# Tuning a minibinder against a Bacteroidota STAS/SEC14 domain-containing protein

Target sequence: MNHSFEINHEKKYIHYRHSGTIERQDVRRAWEQLILMPEFSRENYNLISDYRDAKFAFTTKDIPIVDSFLISLKDILKDKRNAVIVDGPNETLFSLMYETTASKKLDFHIKTFTTLESAINFLL

Starting binder sequence: MILEKELEINGKKYTLRVELSEDDRKFLEEVAEESVGLVTRAAEPYGDSLSLEEIAKMAEKAILFPSKFKIEPIKVTVEEN

Predicted complex (target, then binder):
């Protein structure tokens, strides 16, 4: 388990970090913990998904599986922002494909960045 | 069918050539336009560090994007203009 959460109560976001080679189920396990946090599930805190130290071991076949999972959480995700931070062309492409898909089906606003500063600005 | 699309990444221009088994030109032009957009946005932060092979592999994945297109590309090539 190479993931962690840090809560910023002043700016009302959760900084989720995940490192190493990440498979679809690793992201799922992190999200199962995230949705138990009242700051996320009840108090409308936003999310930074920080993958700068990660390499995605995903394929395009994983996109609809992840999308179905997030659709199942649509009530929790309503009107939330998720700033995804990536460092690599493969990870950026996957993040953009997901940003395009999820934003059309959910009121969950995903955007892709390469720096922490720009990610935080998207949440404010 | 063979589609040619121009890519522009940080001021550099490339020609993307995609050979597809499908021959519905109007549909394929719409898919190609979206795929070019995804590749351009994904490549922008990495600019000159990307090889032509890396750009071609990104285009291949963008075309396979399952919510939009089920047709596998036969061949993808990228040439710098």
């Amino acid at each position: 388990m190479n993931h962690s959460f840090e809560i910023n109560h002043e700016k009302k976001y959760i900084h989720y970090r995940h490192s190493g080679t990440i498979e679809r189920q690793d992201v799922r396990r992190a999200w199962e913990q995230l949705i138990l946090m009242p700051e996320f599930s009840r108090e409308n805190y936003n999310l930074i998904s920080d993958y700068r130290d990660a390499k995605f071991a995903f394929t395009t076949k994983d996109i609809p599986i992840v999308d179905s999972f997030l659709i199942s959480l649509k009530d929790i995700l309503k009107d939330k922002r998720n700033a995804v931070i990536v460092d690599g062309p493969n990870e950026t492409l996957f993040s953009l494909m997901y940003e395009t898909t999820a934003s059309k089906k959910l009121d969950f606003h995903i955007k892709t960045f390469t720096t922490l500063e720009s990610a935080i600005n998207f949440l404010l | 069918m063979i589609l040619e699309k121009e890519l522009e990444i940080n001021g550099k221009k490339y020609t993307l050539r995609v050979e597809l088994s499908e021959d519905d030109r109007k549909f394929l032009e719409e898919v190609a336009e979206e795929s070019v957009g995804l590749v351009t946005r994904a490549a922008e932060p990495y600019g000159d560090s990307l090889s032509l092979e890396e750009i071609a592999k990104m285009a291949e994945k963008a075309i396979l994007f399952p919510s939009k297109f089920k047709i596998e590309p036969i061949k993808v090539t990228v040439e710098e203009n």

The target is a STAS/SEC14 domain-containing protein from a Bacteroidota bacterium, and the sequence shown may be one domain of it. Most of the site is helical: Thr60, Ile63, Pro89, Thr92, Leu93, Phe94, Leu96, Met97, Glu99 and Thr101. A strand contributes Val86, and loops contribute Asp87, Gly88 and Thr114. The 81-residue minibinder meets this surface with two helices and the loop between them.

All structures and binding changes described here are computed, not measured. Each variant is made from, and compared with, the best design so far, called the parent. Mutations are always in the binder.

## 1. Leu38 to Ala

What happens when Leu38, in the first helix, is shortened to Ala?

Prediction: Binding is predicted to be much weaker. Leu38 rests against the target's Leu96, whereas the Ala variant cannot be placed reliably on the target. A methyl group is probably too short to preserve this hydrophobic contact. The starting design remains the parent.

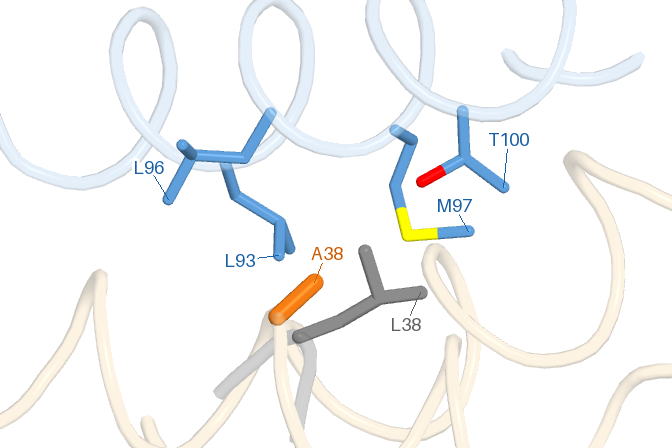
Leu38 to Ala, with the old side chain in gray, the new one in orange, and target residues Leu93, Leu96, Met97 and Thr100 in blue. Throughout, dashed lines are the polar contacts of just the one model drawn; the text counts only contacts that most of the models share.

## 2. Pro45 to Tyr

How does the design fare with Tyr in place of Pro45, in the loop between the helices?

Prediction: The variant comes out behind and is set aside. Pro45 lies against the target's Thr114, but with Tyr the binding arrangement becomes uncertain. Proline is compact and restricts the backbone, so it may help shape the loop in a way that a large aromatic residue cannot.

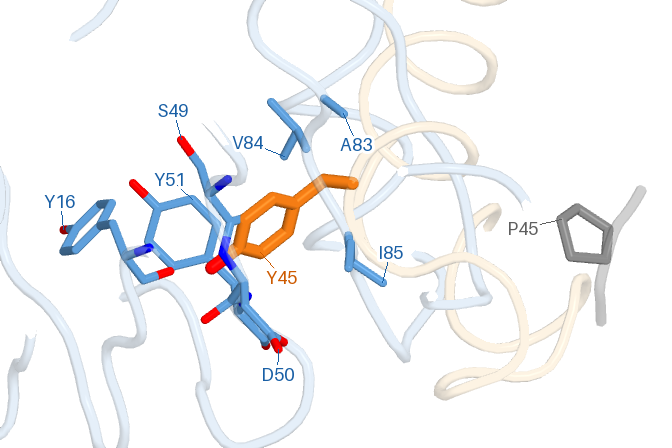
Pro45 to Tyr, with the variant overlaid on the parent's pose and target residues including Tyr16, Asp50, Tyr51 and Ile85.

## 3. Leu3 to Ala

What follows from changing Leu3, in the first strand, to Ala?

Prediction: The mutation is predicted to be helpful, and this variant becomes the parent. Neither side chain has a consistent contact with the target, so the interface contacts do not explain the gain.

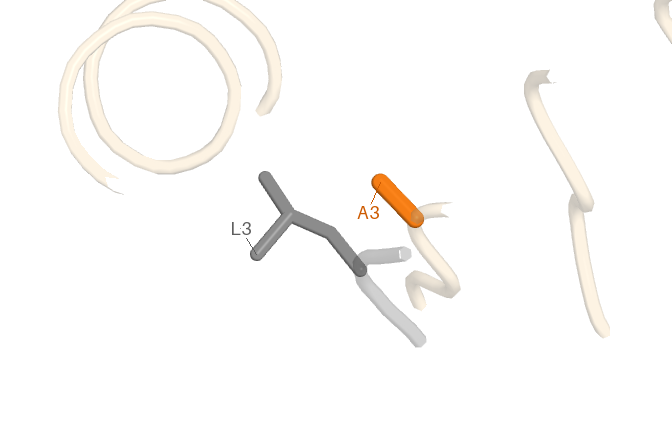
Leu3 to Ala, with no target residue near enough to show.

## 4. Phe69 to Gly

Does replacing the loop residue Phe69 with Gly make a difference?

Prediction: Computed binding is stronger, so Gly69 joins Ala3 in the parent. This position makes no lasting contact with the target before or after. Glycine allows backbone shapes that other residues disfavor and might let the loop settle differently, but the contacts offer no evidence for that.

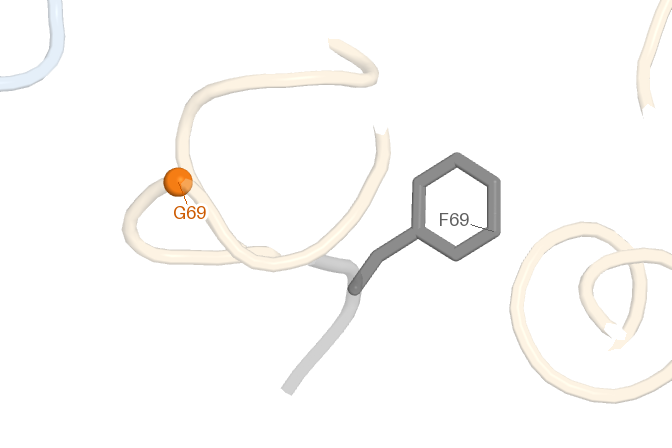
Phe69 to Gly, with the old binder overlaid on the new pose and no target residue close enough to draw.

## 5. Leu50 to Val

What is the effect of changing Leu50, in the loop between the helices, to Val?

Prediction: The variant comes out about level with the parent and is not kept. Like Leu, Val sits against the target's Pro89, suggesting that a smaller aliphatic group can do the same job. The binder's Pro45 loses touch with the target's Thr114, at no evident net cost.

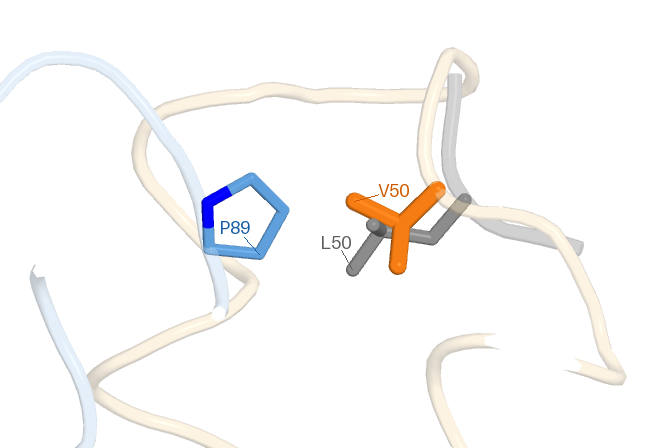
Leu50 to Val, shown with the target's Pro89.

## 6. Arg41 to Tyr

How does the design respond when Arg41, in the first helix, becomes Tyr?

Prediction: It falls far behind in the prediction, and Arg41 stays. Arginine does two things here: it lies against the target's Leu96 and forms a salt bridge with the target's Glu99. Tyr has no positive charge to offer that glutamate, which may be part of why the variant has no dependable modelled position on the target.

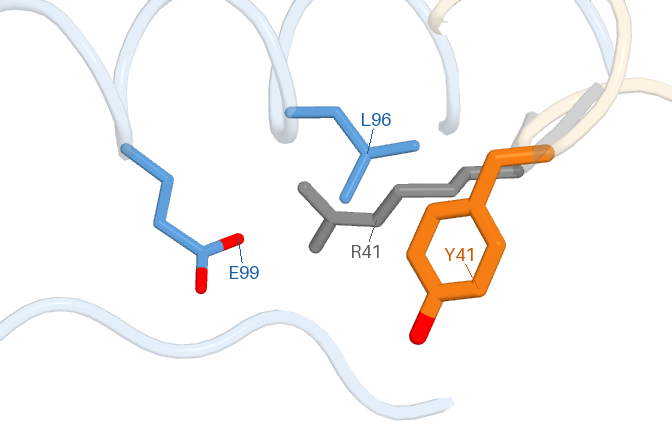
Arg41 to Tyr, shown with the target's Leu96 and Glu99.

## 7. Ala62 to Val

What happens if Ala62, in the second helix, grows to Val?

Prediction: The mutation is predicted to be very harmful and is dropped. Ala62 only grazes the target's Leu93, while Val makes fuller contact with it. More contact need not mean a better fit: the branched side chain may crowd a tight space, and Val also suits a helix less well than Ala does.

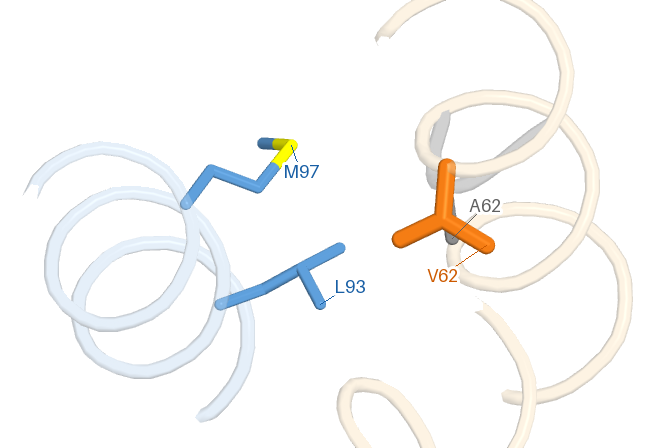
Ala62 to Val, shown with the target's Leu93 and Met97.

## 8. Arg41 to Gln

How does Gln compare with Arg at position 41?

Prediction: Modelled binding is weaker, so the parent is unchanged. Gln keeps the contact with the target's Leu96 but loses the salt bridge to Glu99, which suggests that the charge matters.

Other shifts may contribute. The binder's Pro45 and Tyr46 lose their contacts with the target's Thr114 and Asp87, respectively, and the binder's Lys68 comes near another positive charge, the target's Lys105.

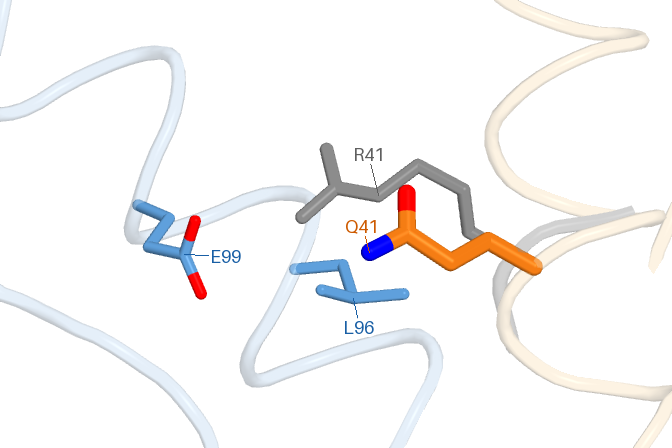
Arg41 to Gln, with target residues Leu96 and Glu99.

## 9. Thr40 to Ile

What comes of exchanging Thr40, in the first helix, for Ile?

Prediction: The variant finishes far behind the parent and is discarded. Thr40 has no regular partner on the target, yet with Ile no convincing complex emerges. The contacts leave this result unexplained.

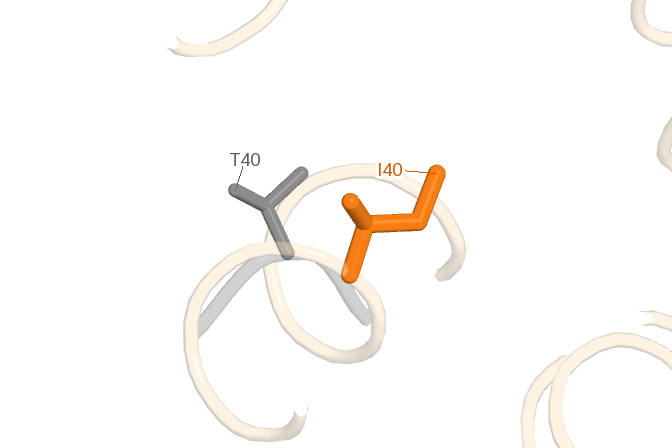
Thr40 to Ile, with the variant overlaid on the parent's pose and no target residue within drawing range.

## 10. Arg41 to His

What is expected when His takes the place of Arg41?

Prediction: Expected binding is much weaker, and the mutation is not carried forward. The variant's placement on the target is uncertain. His is shorter than Arg and mostly uncharged at neutral pH, so it probably cannot both cover the target's Leu96 and pair with Glu99.

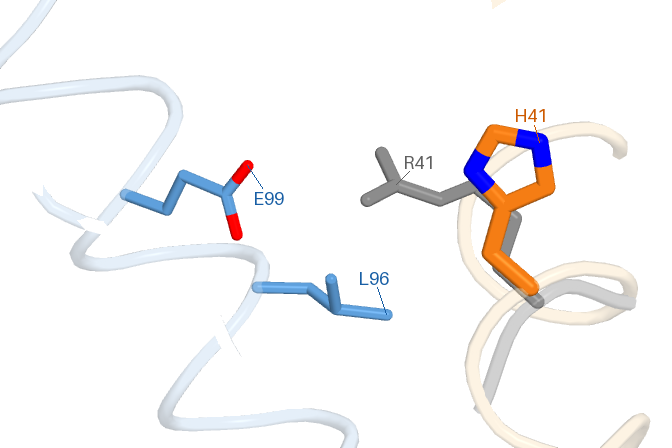
Arg41 to His, alongside the target's Leu96 and Glu99.

## 11. Arg41 to Trp

Where does a change from Arg41 to Trp leave the design?

Prediction: It comes out far behind, and the parent keeps Arg. No reliable bound arrangement is found with Trp. Its broad ring could in principle cover the target's Leu96, but it cannot form the salt bridge to Glu99. Hydrophobic bulk appears to be a poor substitute for a flexible chain with a charged tip.

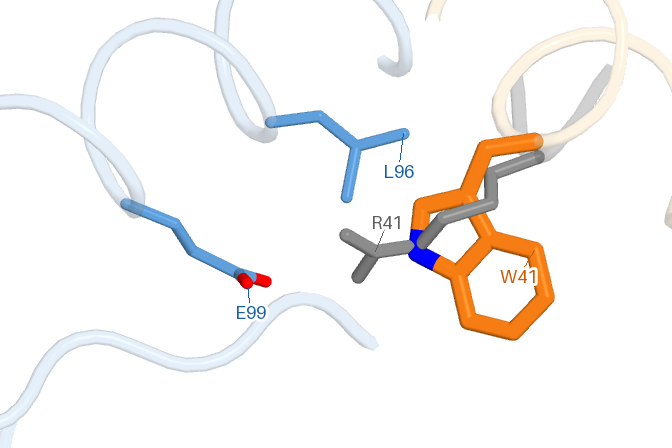
Arg41 to Trp, with the variant overlaid on the parent's pose and the target's Leu96 and Glu99 drawn.

## 12. Met58 to Tyr

How does the prediction respond when Met58, in the second helix, becomes Tyr?

Prediction: Computed binding is far weaker, so Met58 is retained. Met nestles against the target's Pro89 and Leu93. Tyr touches both and also reaches the target's Asn90, while a salt bridge appears between the binder's Glu34 and the target's Lys104. These additions do not account for the loss, though a rigid ring may fit the space less comfortably than flexible Met.

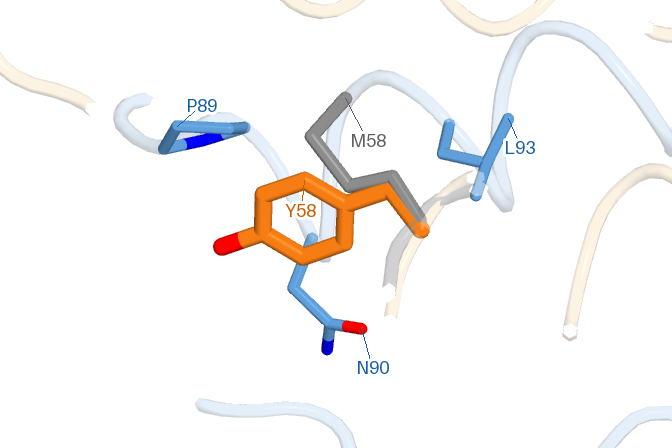
Met58 to Tyr, with target residues Pro89, Asn90 and Leu93.

## 13. Lys61 to Pro

What happens when Lys61, in the second helix, is replaced by Pro?

Prediction: The variant comes out ahead, and Pro61 joins Ala3 and Gly69 in the parent. Before the mutation, the binder's Lys61 touches the target's Thr60, Leu93 and Phe94 and forms a hydrogen bond to Asn90. Pro keeps only the contacts with Leu93 and Phe94. Elsewhere, the binder's Leu38 no longer rests on the target's Leu96.

Proline often disrupts helices, but this position remains helical in the model. A compact, uncharged ring may suit the hydrophobic patch better than Lys, or it may usefully stiffen the backbone. The contacts alone do not establish either reason.

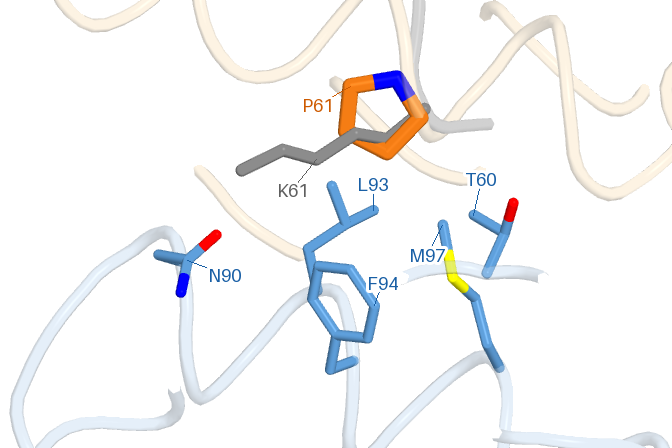
Lys61 to Pro, with target residues Thr60, Asn90, Leu93, Phe94 and Met97.

## 14. Leu64 to Phe

What does a change from Leu64 to Phe do in the second helix?

Prediction: It is predicted to be harmful and is left out. Leu64 just brushes the target's Thr60, whereas Phe lies against both Thr60 and the target's own Lys61. These polar neighbors may offer little reward for a larger hydrophobic ring.

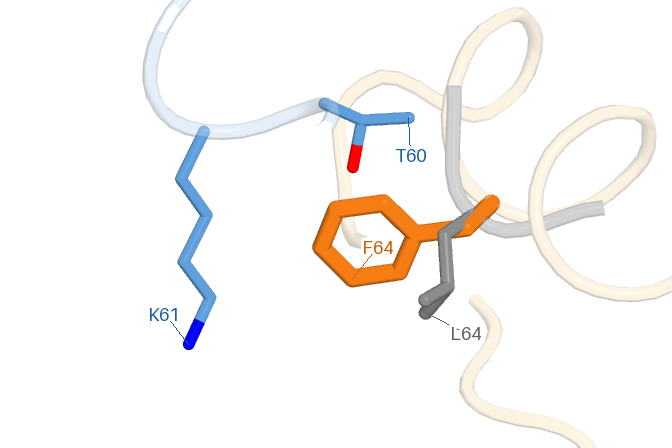
Leu64 to Phe, shown with the target's Thr60 and Lys61.

## 15. Phe65 to Tyr

What is the result of changing Phe65, also in the second helix, to Tyr?

Prediction: Modelled binding is essentially unchanged, and the parent keeps Phe. Either ring sits against the target's Ile63 and Met97, and Tyr adds a hydrogen bond to the target's Thr101. That bond may only repay the cost of taking the hydroxyl group out of water.

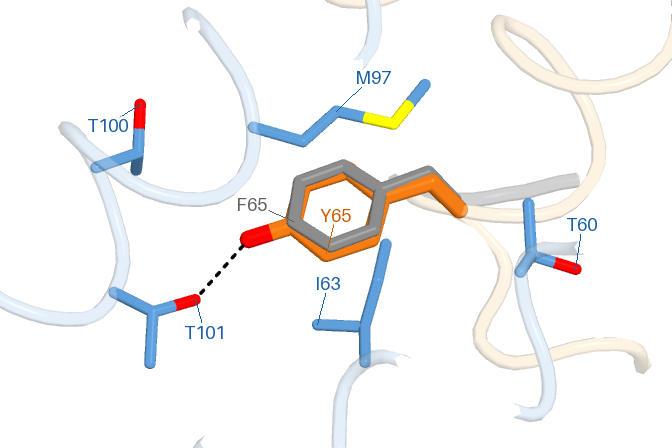
Phe65 to Tyr, with target residues Thr60, Ile63, Met97, Thr100 and Thr101.

## 16. Leu50 to Trp

How does the design fare when Leu50 becomes Trp?

Prediction: Binding is predicted to be much weaker, so Leu50 stays. Trp still meets the target's Pro89. The binder's Leu64 and Phe65 gain contacts with the target's Thr60 and Thr100, respectively, while its Pro45 parts from the target's Thr114.

Val at position 50 loses that same Thr114 contact without a clear penalty. The likelier problem is therefore the bulk of Trp, which may distort the loop or change how the binder sits.

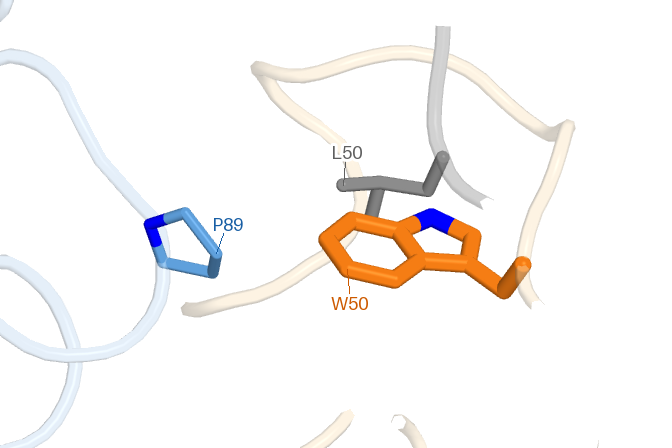
Leu50 to Trp, alongside the target's Pro89.

## 17. Leu52 to Pro

What follows when Leu52, early in the second helix, becomes Pro?

Prediction: The mutation is predicted to be harmless, but it brings no clear gain and is not adopted. Neither residue consistently touches the target, although the binder's Leu64 now settles against the target's Thr60. Proline is generally easiest to accommodate near the start of a helix, which may explain the tolerance.

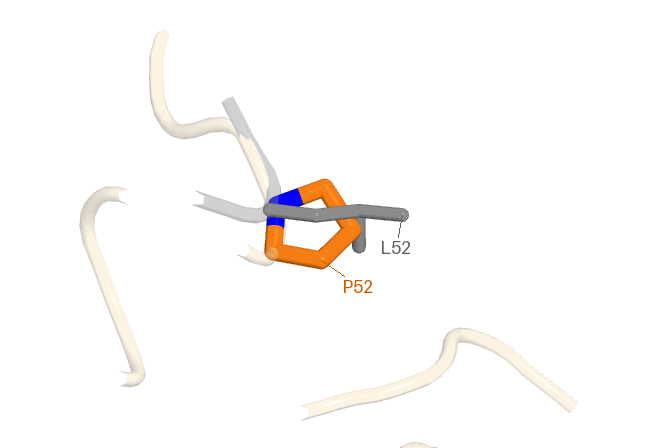
Leu52 to Pro, with no target residue near enough to show.

## 18. Glu80 to Lys

Does changing Glu80, in the third strand, to Lys alter the outcome?

Prediction: The variant roughly ties with the parent, which stays as it is. Neither Glu nor Lys has a steady partner on the target, so the charge reversal probably has little to act on. The binder's Leu64 again picks up a contact with the target's Thr60, without evident benefit.

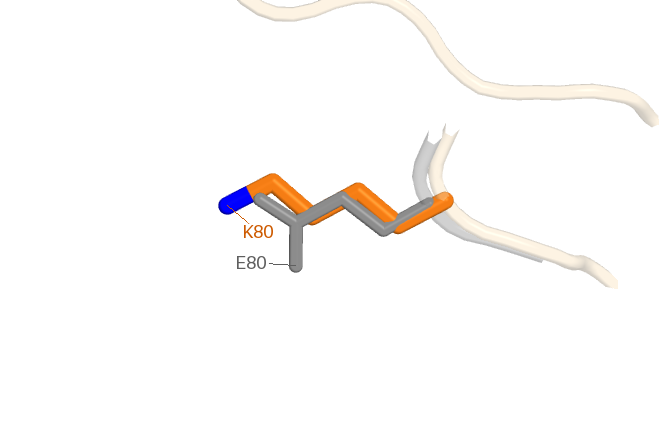
Glu80 to Lys, with no target residue close enough to draw.

## The resulting design

The best design overall is variant 13, which combines Leu3 to Ala, Phe69 to Gly and Lys61 to Pro. Its predicted binding is much stronger than that of the starting design, and its interface is modelled with confidence. Of the three new residues, only Pro61 makes steady contact with the target.

Final binder sequence: MIAEKELEINGKKYTLRVELSEDDRKFLEEVAEESVGLVTRAAEPYGDSLSLEEIAKMAEPAILFPSKGKIEPIKVTVEEN

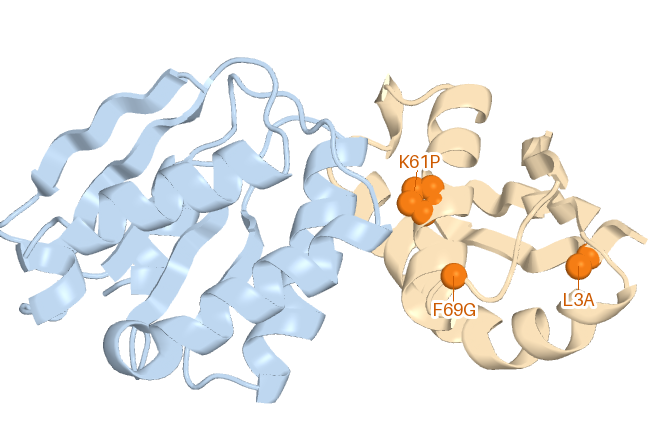
The whole final complex, with the target in pale blue, the binder in pale orange, and side chains that differ from the start as orange spheres.

## What this target wants from a binder

The predictions favor close-fitting hydrophobic side chains along the target helix that carries Pro89, Leu93, Phe94 and Met97. On the binder's second helix, that means flexible Met58, compact Pro61, a small residue such as Ala at 62, and an aromatic ring at 65, where Phe and Tyr do about equally well.

On the binder's first helix, they favor a long, positively charged side chain at 41. Arg reaches both Leu96 and Glu99 on the target and comes out ahead of Gln and far ahead of Tyr, His and Trp. Leu is strongly preferred to Ala at 38 in the starting design, although its contact with the target's Leu96 is absent from the final model.

In the connecting loop, Pro is favored over Tyr at 45, and a moderate aliphatic residue, Leu or Val, suits position 50. The binder's Tyr46 covers the target's Asp87, Gly88, Pro89 and Thr92, with hydrogen bonds to the Gly88 backbone and to Thr92. Nearby, the binder's Ala42 sits on the target's Thr92 and Leu93. Neither Tyr46 nor Ala42 is mutated here, so their importance is inferred from contacts alone.

The predictions disfavor removing the charge at 41 and adding bulk at 45, 50, 58, 62 or 64, even where a larger residue makes extra contacts. Positions without steady target contacts also matter: Ala3 and Gly69 are predicted to help, while Ile at 40 is predicted to be very harmful.